# Substitutions in a minibinder against an Acidobacteriota response regulatory domain

The target was a response regulatory domain-containing protein from unclassified Acidobacteriota, possibly a single domain of it: MGEGTRVAMVVPNLFLRVPVEAAVRSAGFSALSFADAQQAERSGCEVVIADLEALGGDPAGAVRGLVGGGKTVLAFGPHVQGEMLAAARAAGAVVLPRSVFLTRLPELLAAAVGRSAT

The starting design was a 93-residue minibinder: GEEEEEDEELDFLFIIAQFIEAIVEELKEEAERAPPAERRRLLELHARLIRKSRQLRRAFRRGDRRAFFRDLRQFEEFARYVQAFLERRRRRR

Co-folded model of the target and the binder:
């Protein structure tokens, strides 16, 4: 999965998408942007990075759909929305506050891609 | 409340700082490769982005919420232009 691995992104906010794309590319992967979770779910990408605020009125439900479809979901949101973060985590995503997500993204991507033994 | 609204504005400023850091690095890399005429244009885009960012911070500091969100929209519009410009250059290479 290291040779041109494709990482789906549901990060429509330009201000977040650009730095996330840069981090994905720096890790050696291809970043593919989608408008919503349904498009990311239908993609061939096994890893999805999602902005929880972009997933509509039920972010945890969107995460469950992605995880149920076999995707590894790396997600972020505002640190002040602890209930949303906790619900997405319970739905199966690896979730971090967005203030630290970019710093931790290289290790999260390595774990998601290199450790998909399950 | 007013505290939640100020937290929202600070959150946008943090996000914008992350965006600027990433796109400035890409603009720098492109400017190093570019012919002089294109380099000048790339540096102008960088300077305009920084000016719009400062305008946004000024609106925040004076507590003018209407100006802040107007300036945020203007910043976003210009940022889309810069990103589209950079994406087109990447595709040519």
């Amino acid at each position: 999965m290291g040779e041109g691995t494709r990482v789906a992104m549901v990060v429509p906010n330009l201000f977040l998408r650009v730095p996330v794309e840069a981090a994905v590319r720096s890790a050696g992967f291809s970043a593919l942007s989608f408008a919503d979770a349904q498009q990311a779910e239908r993609s061939g990408c096994e890893v999805v990075i999602a902005d929880l605020e972009a997933l509509g009125g039920d972010p945890a439900g969107a995460v469950r759909g992605l995880v149920g479809g076999g995707k590894t979901v790396l997600a972020f949101g505002p640190h002040v929305q602890g209930e949303m973060l906790a619900a997405a985590r319970a739905a199966g995503a690896v979730v971090l506050p967005r203030s630290v997500f970019l710093t931790r993204l290289p290790e999260l991507l390595a774990a998601a891609v290199g450790r998909s033994a399950t | 409340g007013e505290e939640e609204e100020e937290d929202e504005e600070l959150d946008f400023l943090f996000i914008i700082a992350q965006f600027i850091e990433a796109i400035v690095e890409e603009l720098k890399e492109e400017a190093e490769r570019a012919p002089p005429a294109e380099r000048r244009r790339l540096l102008e885009l960088h300077a305009r982005l920084i000016r719009k960012s400062r305008q946004l911070r000024r609106a925040f500091r004076r507590g003018d919420r209407r100006a802040f969100f107007r300036d945020l929209r203007q910043f976003e519009e210009f940022a889309r232009y810069v990103q589209a410009f950079l994406e087109r250059r990447r595709r040519r290479r």

The site comprised a hydrophobic helical stretch of the target (L14, F15, L16, V18 and P19), with R25 further along, a second helical stretch (R98, S99, L102 and T103), and loop residues H79 and V80. The binder met it with helices 1 and 3. All structures and binding outcomes came from computation, and none was measured. Each variant was built on, and compared with, the best design so far, termed the template.

## I15→W/F19→D

In helix 1, binder I15 lay against target F15, L16 and R98, and binder F19 against target L14, F15 and V18. I15→W/F19→D yielded a binder predicted to grip the target less firmly than the template. No reliable pose emerged. Tryptophan may have been too bulky, or aspartate too costly to bury among hydrophobic residues.

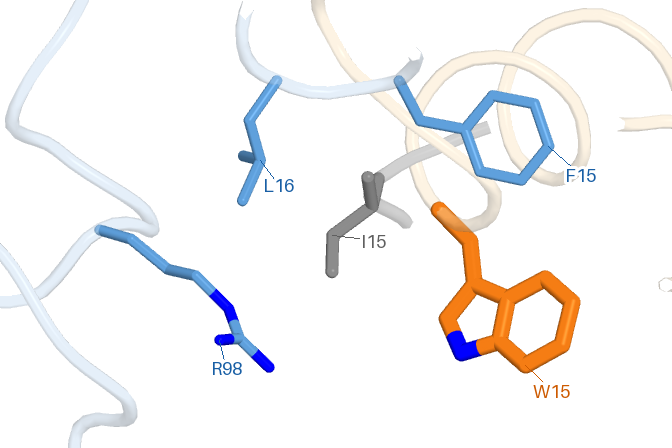
I15→W laid onto the earlier pose, with the old side chain gray, the new one orange, and target F15, L16 and R98 blue. Here and below, any dashes link polar atoms that lie close in one sampled model; the text counts only contacts that most of the models share.

## I15→K/R90→L

This variant altered the same isoleucine together with binder R90, which sat in helix 3 near the like charge of target R25. The computed binding call was a loss. The binder could not be placed with confidence, possibly because lysine brought a positive charge into a hydrophobic patch beside target R98, although its effect was not isolated.

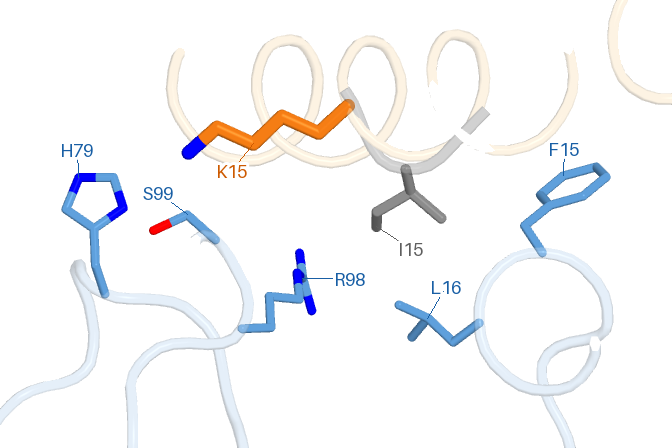
I15→K laid onto the earlier pose, with target F15, L16, H79, R98 and S99.

## D7→A

Binder D7, in helix 1, had no lasting contact with the target. For the D7→A variant, the interface was predicted to bind better, and it became the template. Alanine made no steady contact either, but binder E8 gained a salt bridge to target R98, while binder F12 and Q18 gained packing against target F15 and P19, respectively. Removing a charge from an acidic stretch, and adding a good helix former, may have steadied helix 1.

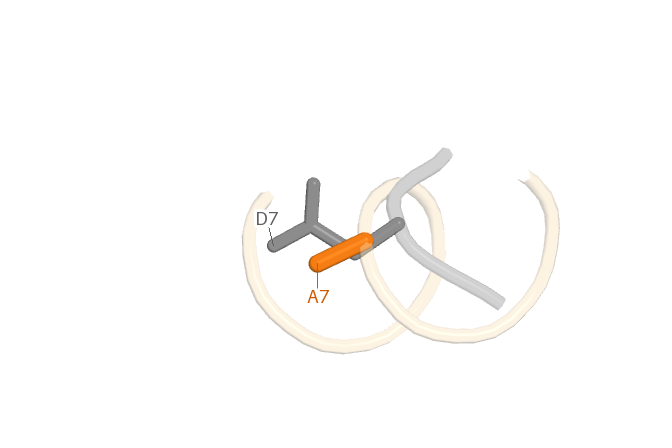
D7→A, with the old binder laid onto the new pose and no target residue near enough to draw.

## E8→I/F75→R

Binder E8 supplied that salt bridge to target R98, and binder F75, in helix 3, rested on target F15. E8→I/F75→R gave a binder expected to hold the target far less firmly. It had no dependable pose. Losing the charge pair and setting arginine against an aromatic patch were both plausible causes.

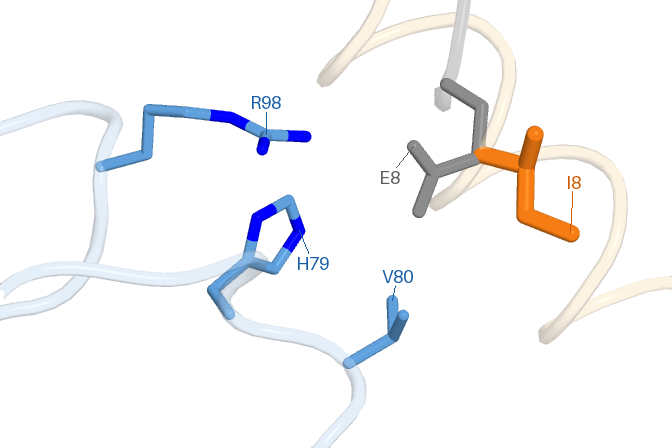
E8→I beside target H79, V80 and R98.

## E26→R

Binder E26, further along helix 1, made no steady target contact. The predicted result of E26→R was a loss in binding. Arginine found no stable partner, and although binder I23 reached target V18, binder E8 and F12 lost their contacts with target R98 and F15. These indirect changes may account for the decline.

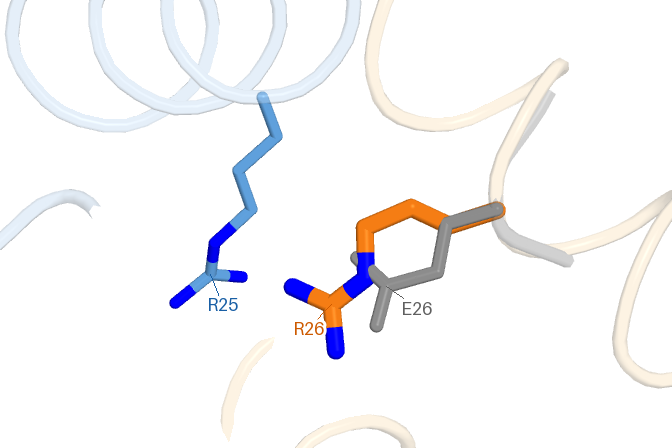
E26→R beside target R25.

## R80→K/R90→A

In helix 3, binder R80 leaned on target L14, and binder R90 lay near target R25. With R80→K/R90→A, the modelled interface bound worse. Lysine still touched target L14, whereas alanine had no steady contact. Binder I23 met target V18, but binder F12 left target F15. Any relief of charge repulsion was apparently too small to offset the other changes.

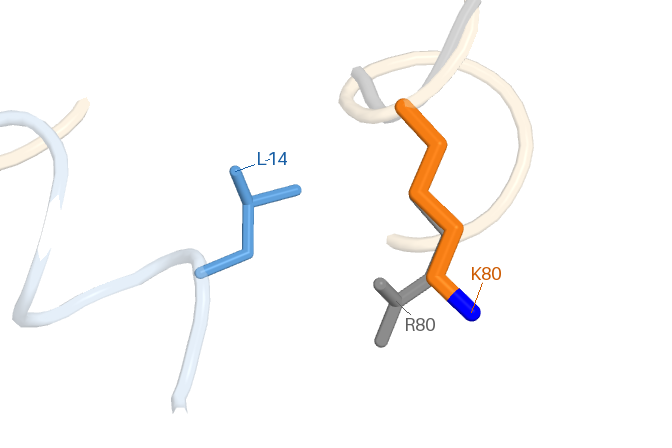
R80→K beside target L14.

## G1→S/R41→K

Neither binder G1, in the terminal loop, nor binder R41, in helix 2, engaged the target. G1→S/R41→K produced a binder predicted to grip about as firmly as the template, which was retained. Both new residues stayed out of the interface. Binder I23 gained target V18 and binder E8 lost its bridge to target R98, suggesting that this bridge was dispensable.

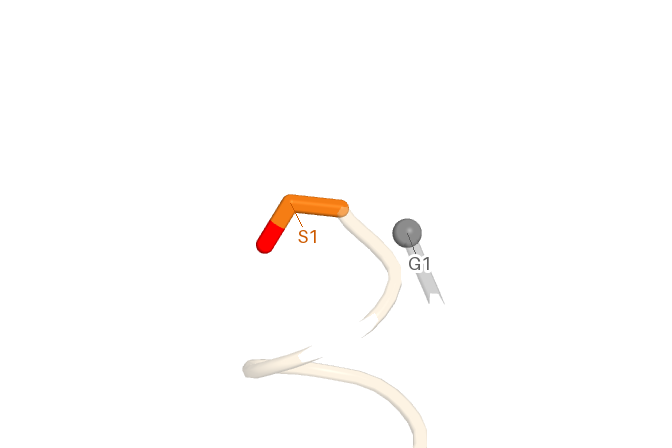
G1→S, with no target residue near enough to draw.

## A79→F

Binder A79, in helix 3, only grazed target L14 and F15. The computed call for A79→F was a large loss. No trustworthy pose remained. The small side chain probably let helix 3 approach the target closely, in a space that could not take a phenyl ring.

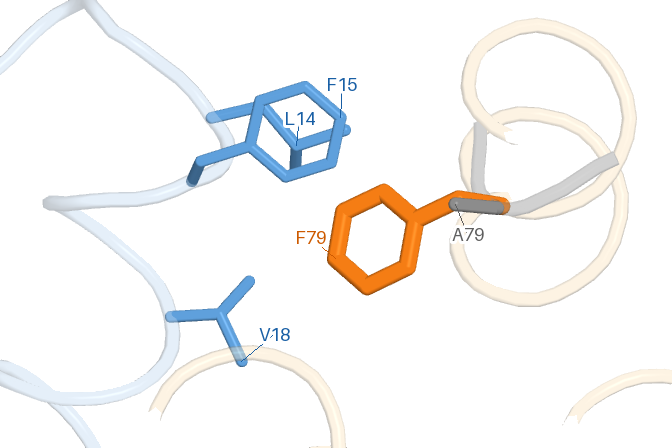
A79→F laid onto the earlier pose, with target L14, F15 and V18.

## L45→F

Binder L45 lay in helix 2, without stable target contact. The L45→F interface was predicted to bind worse. Phenylalanine did not engage the target either, yet the contacts that binder E8, F12 and Q18 had gained with D7→A disappeared. The larger residue may have disturbed the packing between the binder's helices.

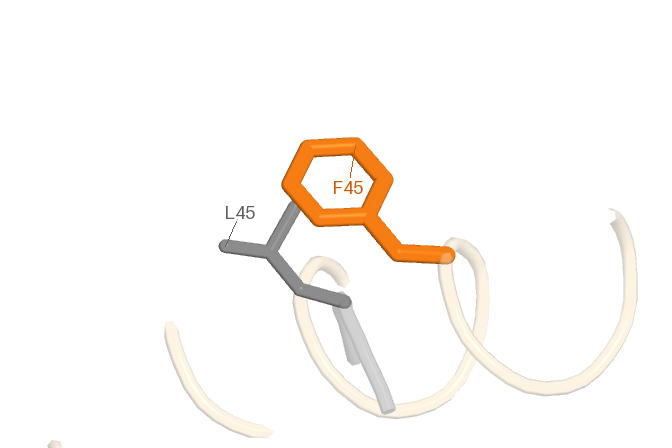
L45→F, with no target residue close enough to show.

## E26→R/H46→A

Here E26→R was paired with a substitution at binder H46, in helix 2; neither original residue had a steady target contact. The resulting binder was predicted to grip more firmly, and both substitutions were carried forward. Neither new residue made a lasting contact, so the interface offered no direct explanation. Because E26→R alone had fared worse on the same template, H46→A appeared to make the difference, at least alongside the arginine, perhaps by stabilizing helix 2.

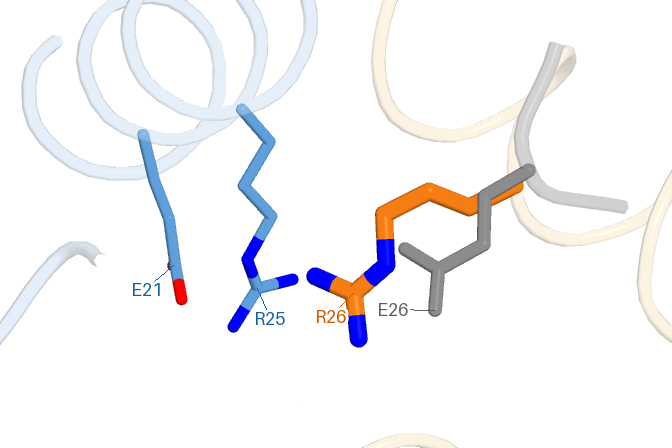
E26→R beside target E21 and R25.

## E8→F/R90→H

In the new template, binder E8 merely brushed target H79, V80 and R98, while binder R90 formed a salt bridge with target E21 and remained near target R25. The binding prediction for E8→F/R90→H was a large loss. Neither replacement held a target contact, and binder D11 lost a hydrogen bond to target S99. Weakened polar anchoring at both ends of the interface may have been responsible.

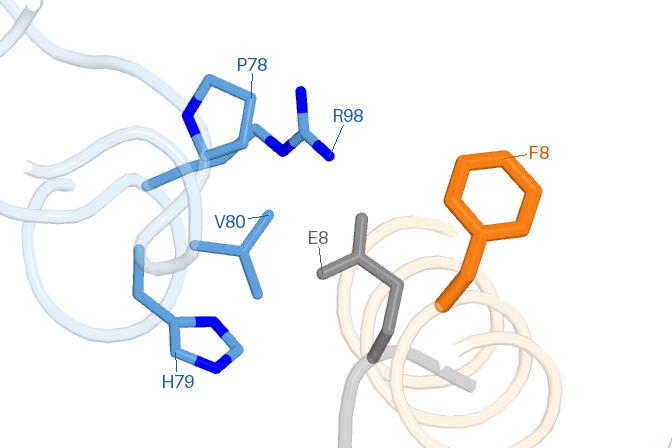
E8→F beside target P78, H79, V80 and R98.

## F19→V

Binder F19 now nestled among target L14, F15, V18 and P19. For the F19→V variant, the modelled interface bound far worse. The binder could not be reliably positioned. Valine is hydrophobic, but was probably too short to span this patch, and its branching near the backbone also suits a helix poorly.

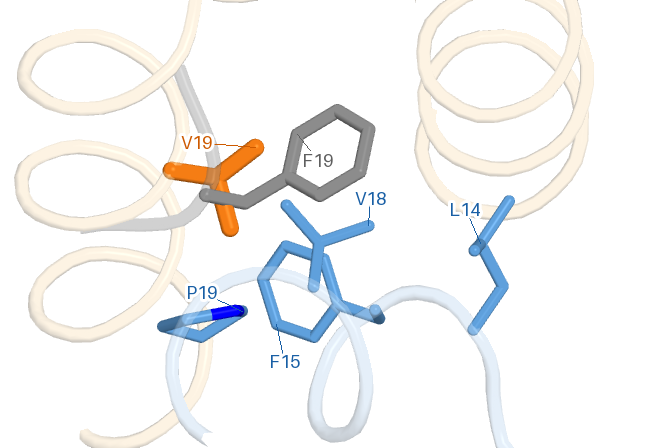
F19→V among target L14, F15, V18 and P19.

## F19→L

The same phenylalanine, on the same hydrophobic patch, was next replaced with leucine. This yielded a binder expected to grip far less firmly. Again there was no convincing pose. Since leucine is both hydrophobic and comfortable in a helix, the result pointed to a need for the size and flat face of the aromatic ring.

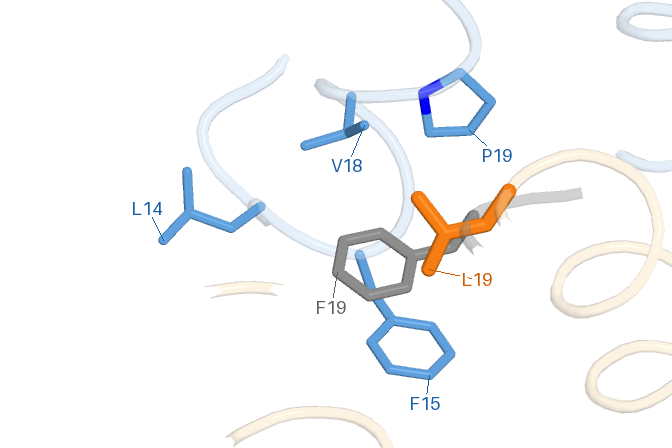
F19→L among target L14, F15, V18 and P19.

## I16→L/R90→L

Binder I16, in helix 1, touched target F15, and binder R90 paired with target E21 near target R25. The computed call for I16→L/R90→L was essentially no change, and the template was kept. Neither leucine made steady contact. Binder F12 left target F15, while binder A7 and F14 reached target H79 and L102, respectively. Gains may have balanced losses, and neither replaced residue seemed essential.

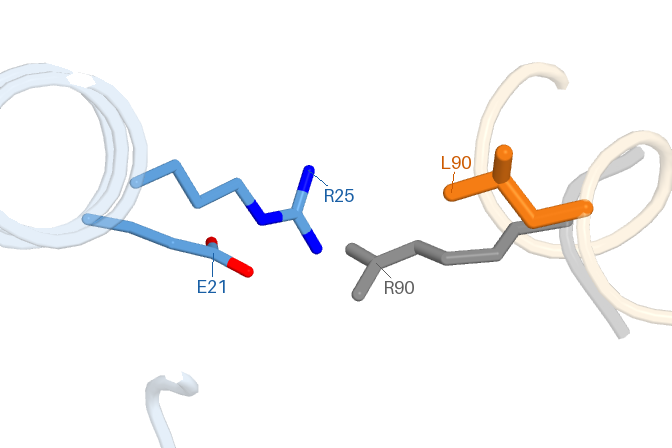
R90→L beside target E21 and R25.

## I15→D/F19→I

Binder I15 contacted target F15, L16 and R98, a helical turn from binder F19 on its hydrophobic patch. With I15→D/F19→I, the interface was predicted to bind far worse. No reliable pose was found. The decline was consistent with the other replacements of binder F19, although burying aspartate may also have contributed, despite the opposite charge of target R98 nearby.

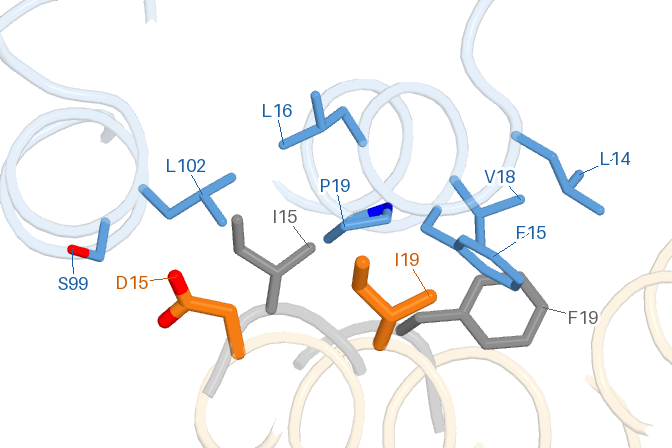
I15→D/F19→I laid onto the earlier pose, with target L14, F15, L16, V18, P19, S99 and L102.

## E76→K

Binder E76, in helix 3, lay against target F15. E76→K gave a binder predicted to hold the target more firmly, and it became the template. Lysine preserved that contact, while binder F12 and I16 lost theirs with the same ring. Its longer aliphatic chain and positive charge may suit an aromatic face better than a carboxylate does, though the contacts alone did not explain the gain.

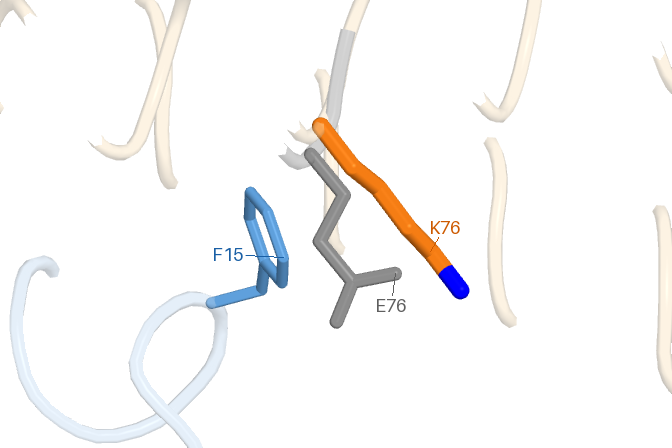
E76→K beside target F15.

## F14→L/Q18→H

In helix 1, binder F14 rested on target S99, and binder Q18 on target P19 and L102. The predicted binding call for F14→L/Q18→H was a gain, and both substitutions were kept. The new residues retained those contacts, and histidine added packing and a hydrogen bond to target T103. Binder I15 also reached target S99. The new bond was a plausible contributor, but neither substitution was tested alone.

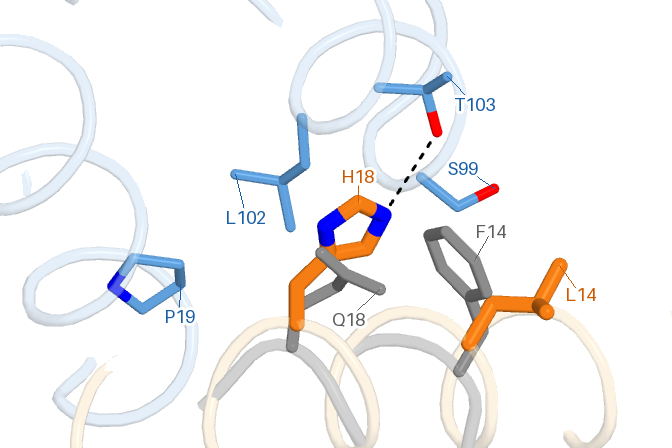
F14→L/Q18→H beside target P19, S99, L102 and T103.

## D7→A/F14→L/Q18→H/E26→R/H46→A/E76→K

The best design overall combined these substitutions, had a confidently modelled interface, and was predicted to bind far better than the start: GEEEEEAEELDFLLIIAHFIEAIVERLKEEAERAPPAERRRLLELAARLIRKSRQLRRAFRRGDRRAFFRDLRQFKEFARYVQAFLERRRRRR

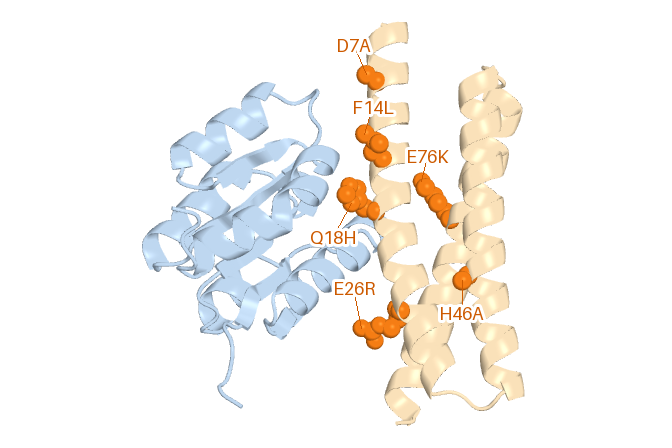
The final complex, with the target pale blue, the binder pale orange, and side chains that differ from the start as orange spheres.

The predictions favored a closely fitted hydrophobic core over target L14, F15, L16, V18 and P19. At its centre, binder position 19 called for phenylalanine, which even leucine could not replace. Position 15 was best left as isoleucine, although its bulky and charged replacements were only tried alongside other substitutions. In the final model, binder F12, F75, K76 and A79 also surrounded target F15, with lysine preferred to glutamate at 76 and a small residue favored at 79. Binder A22 covered target V18 and P19, and binder R80 and Q83 covered target L14.

At the rim, the favored design offered polar partners: binder D11 formed a salt bridge with target R98 and hydrogen bonds with target S99, and binder H18, introduced together with leucine at 14, bonded to target T103. Outside the interface, the predictions favored alanine at binder position 7, and at 46 alongside R26. They weighed against smaller side chains at binder position 19, added bulk at 45 or 79 and, on the less certain evidence of paired substitutions, charges at 15, 19 or 75 and hydrophobic replacements of binder E8.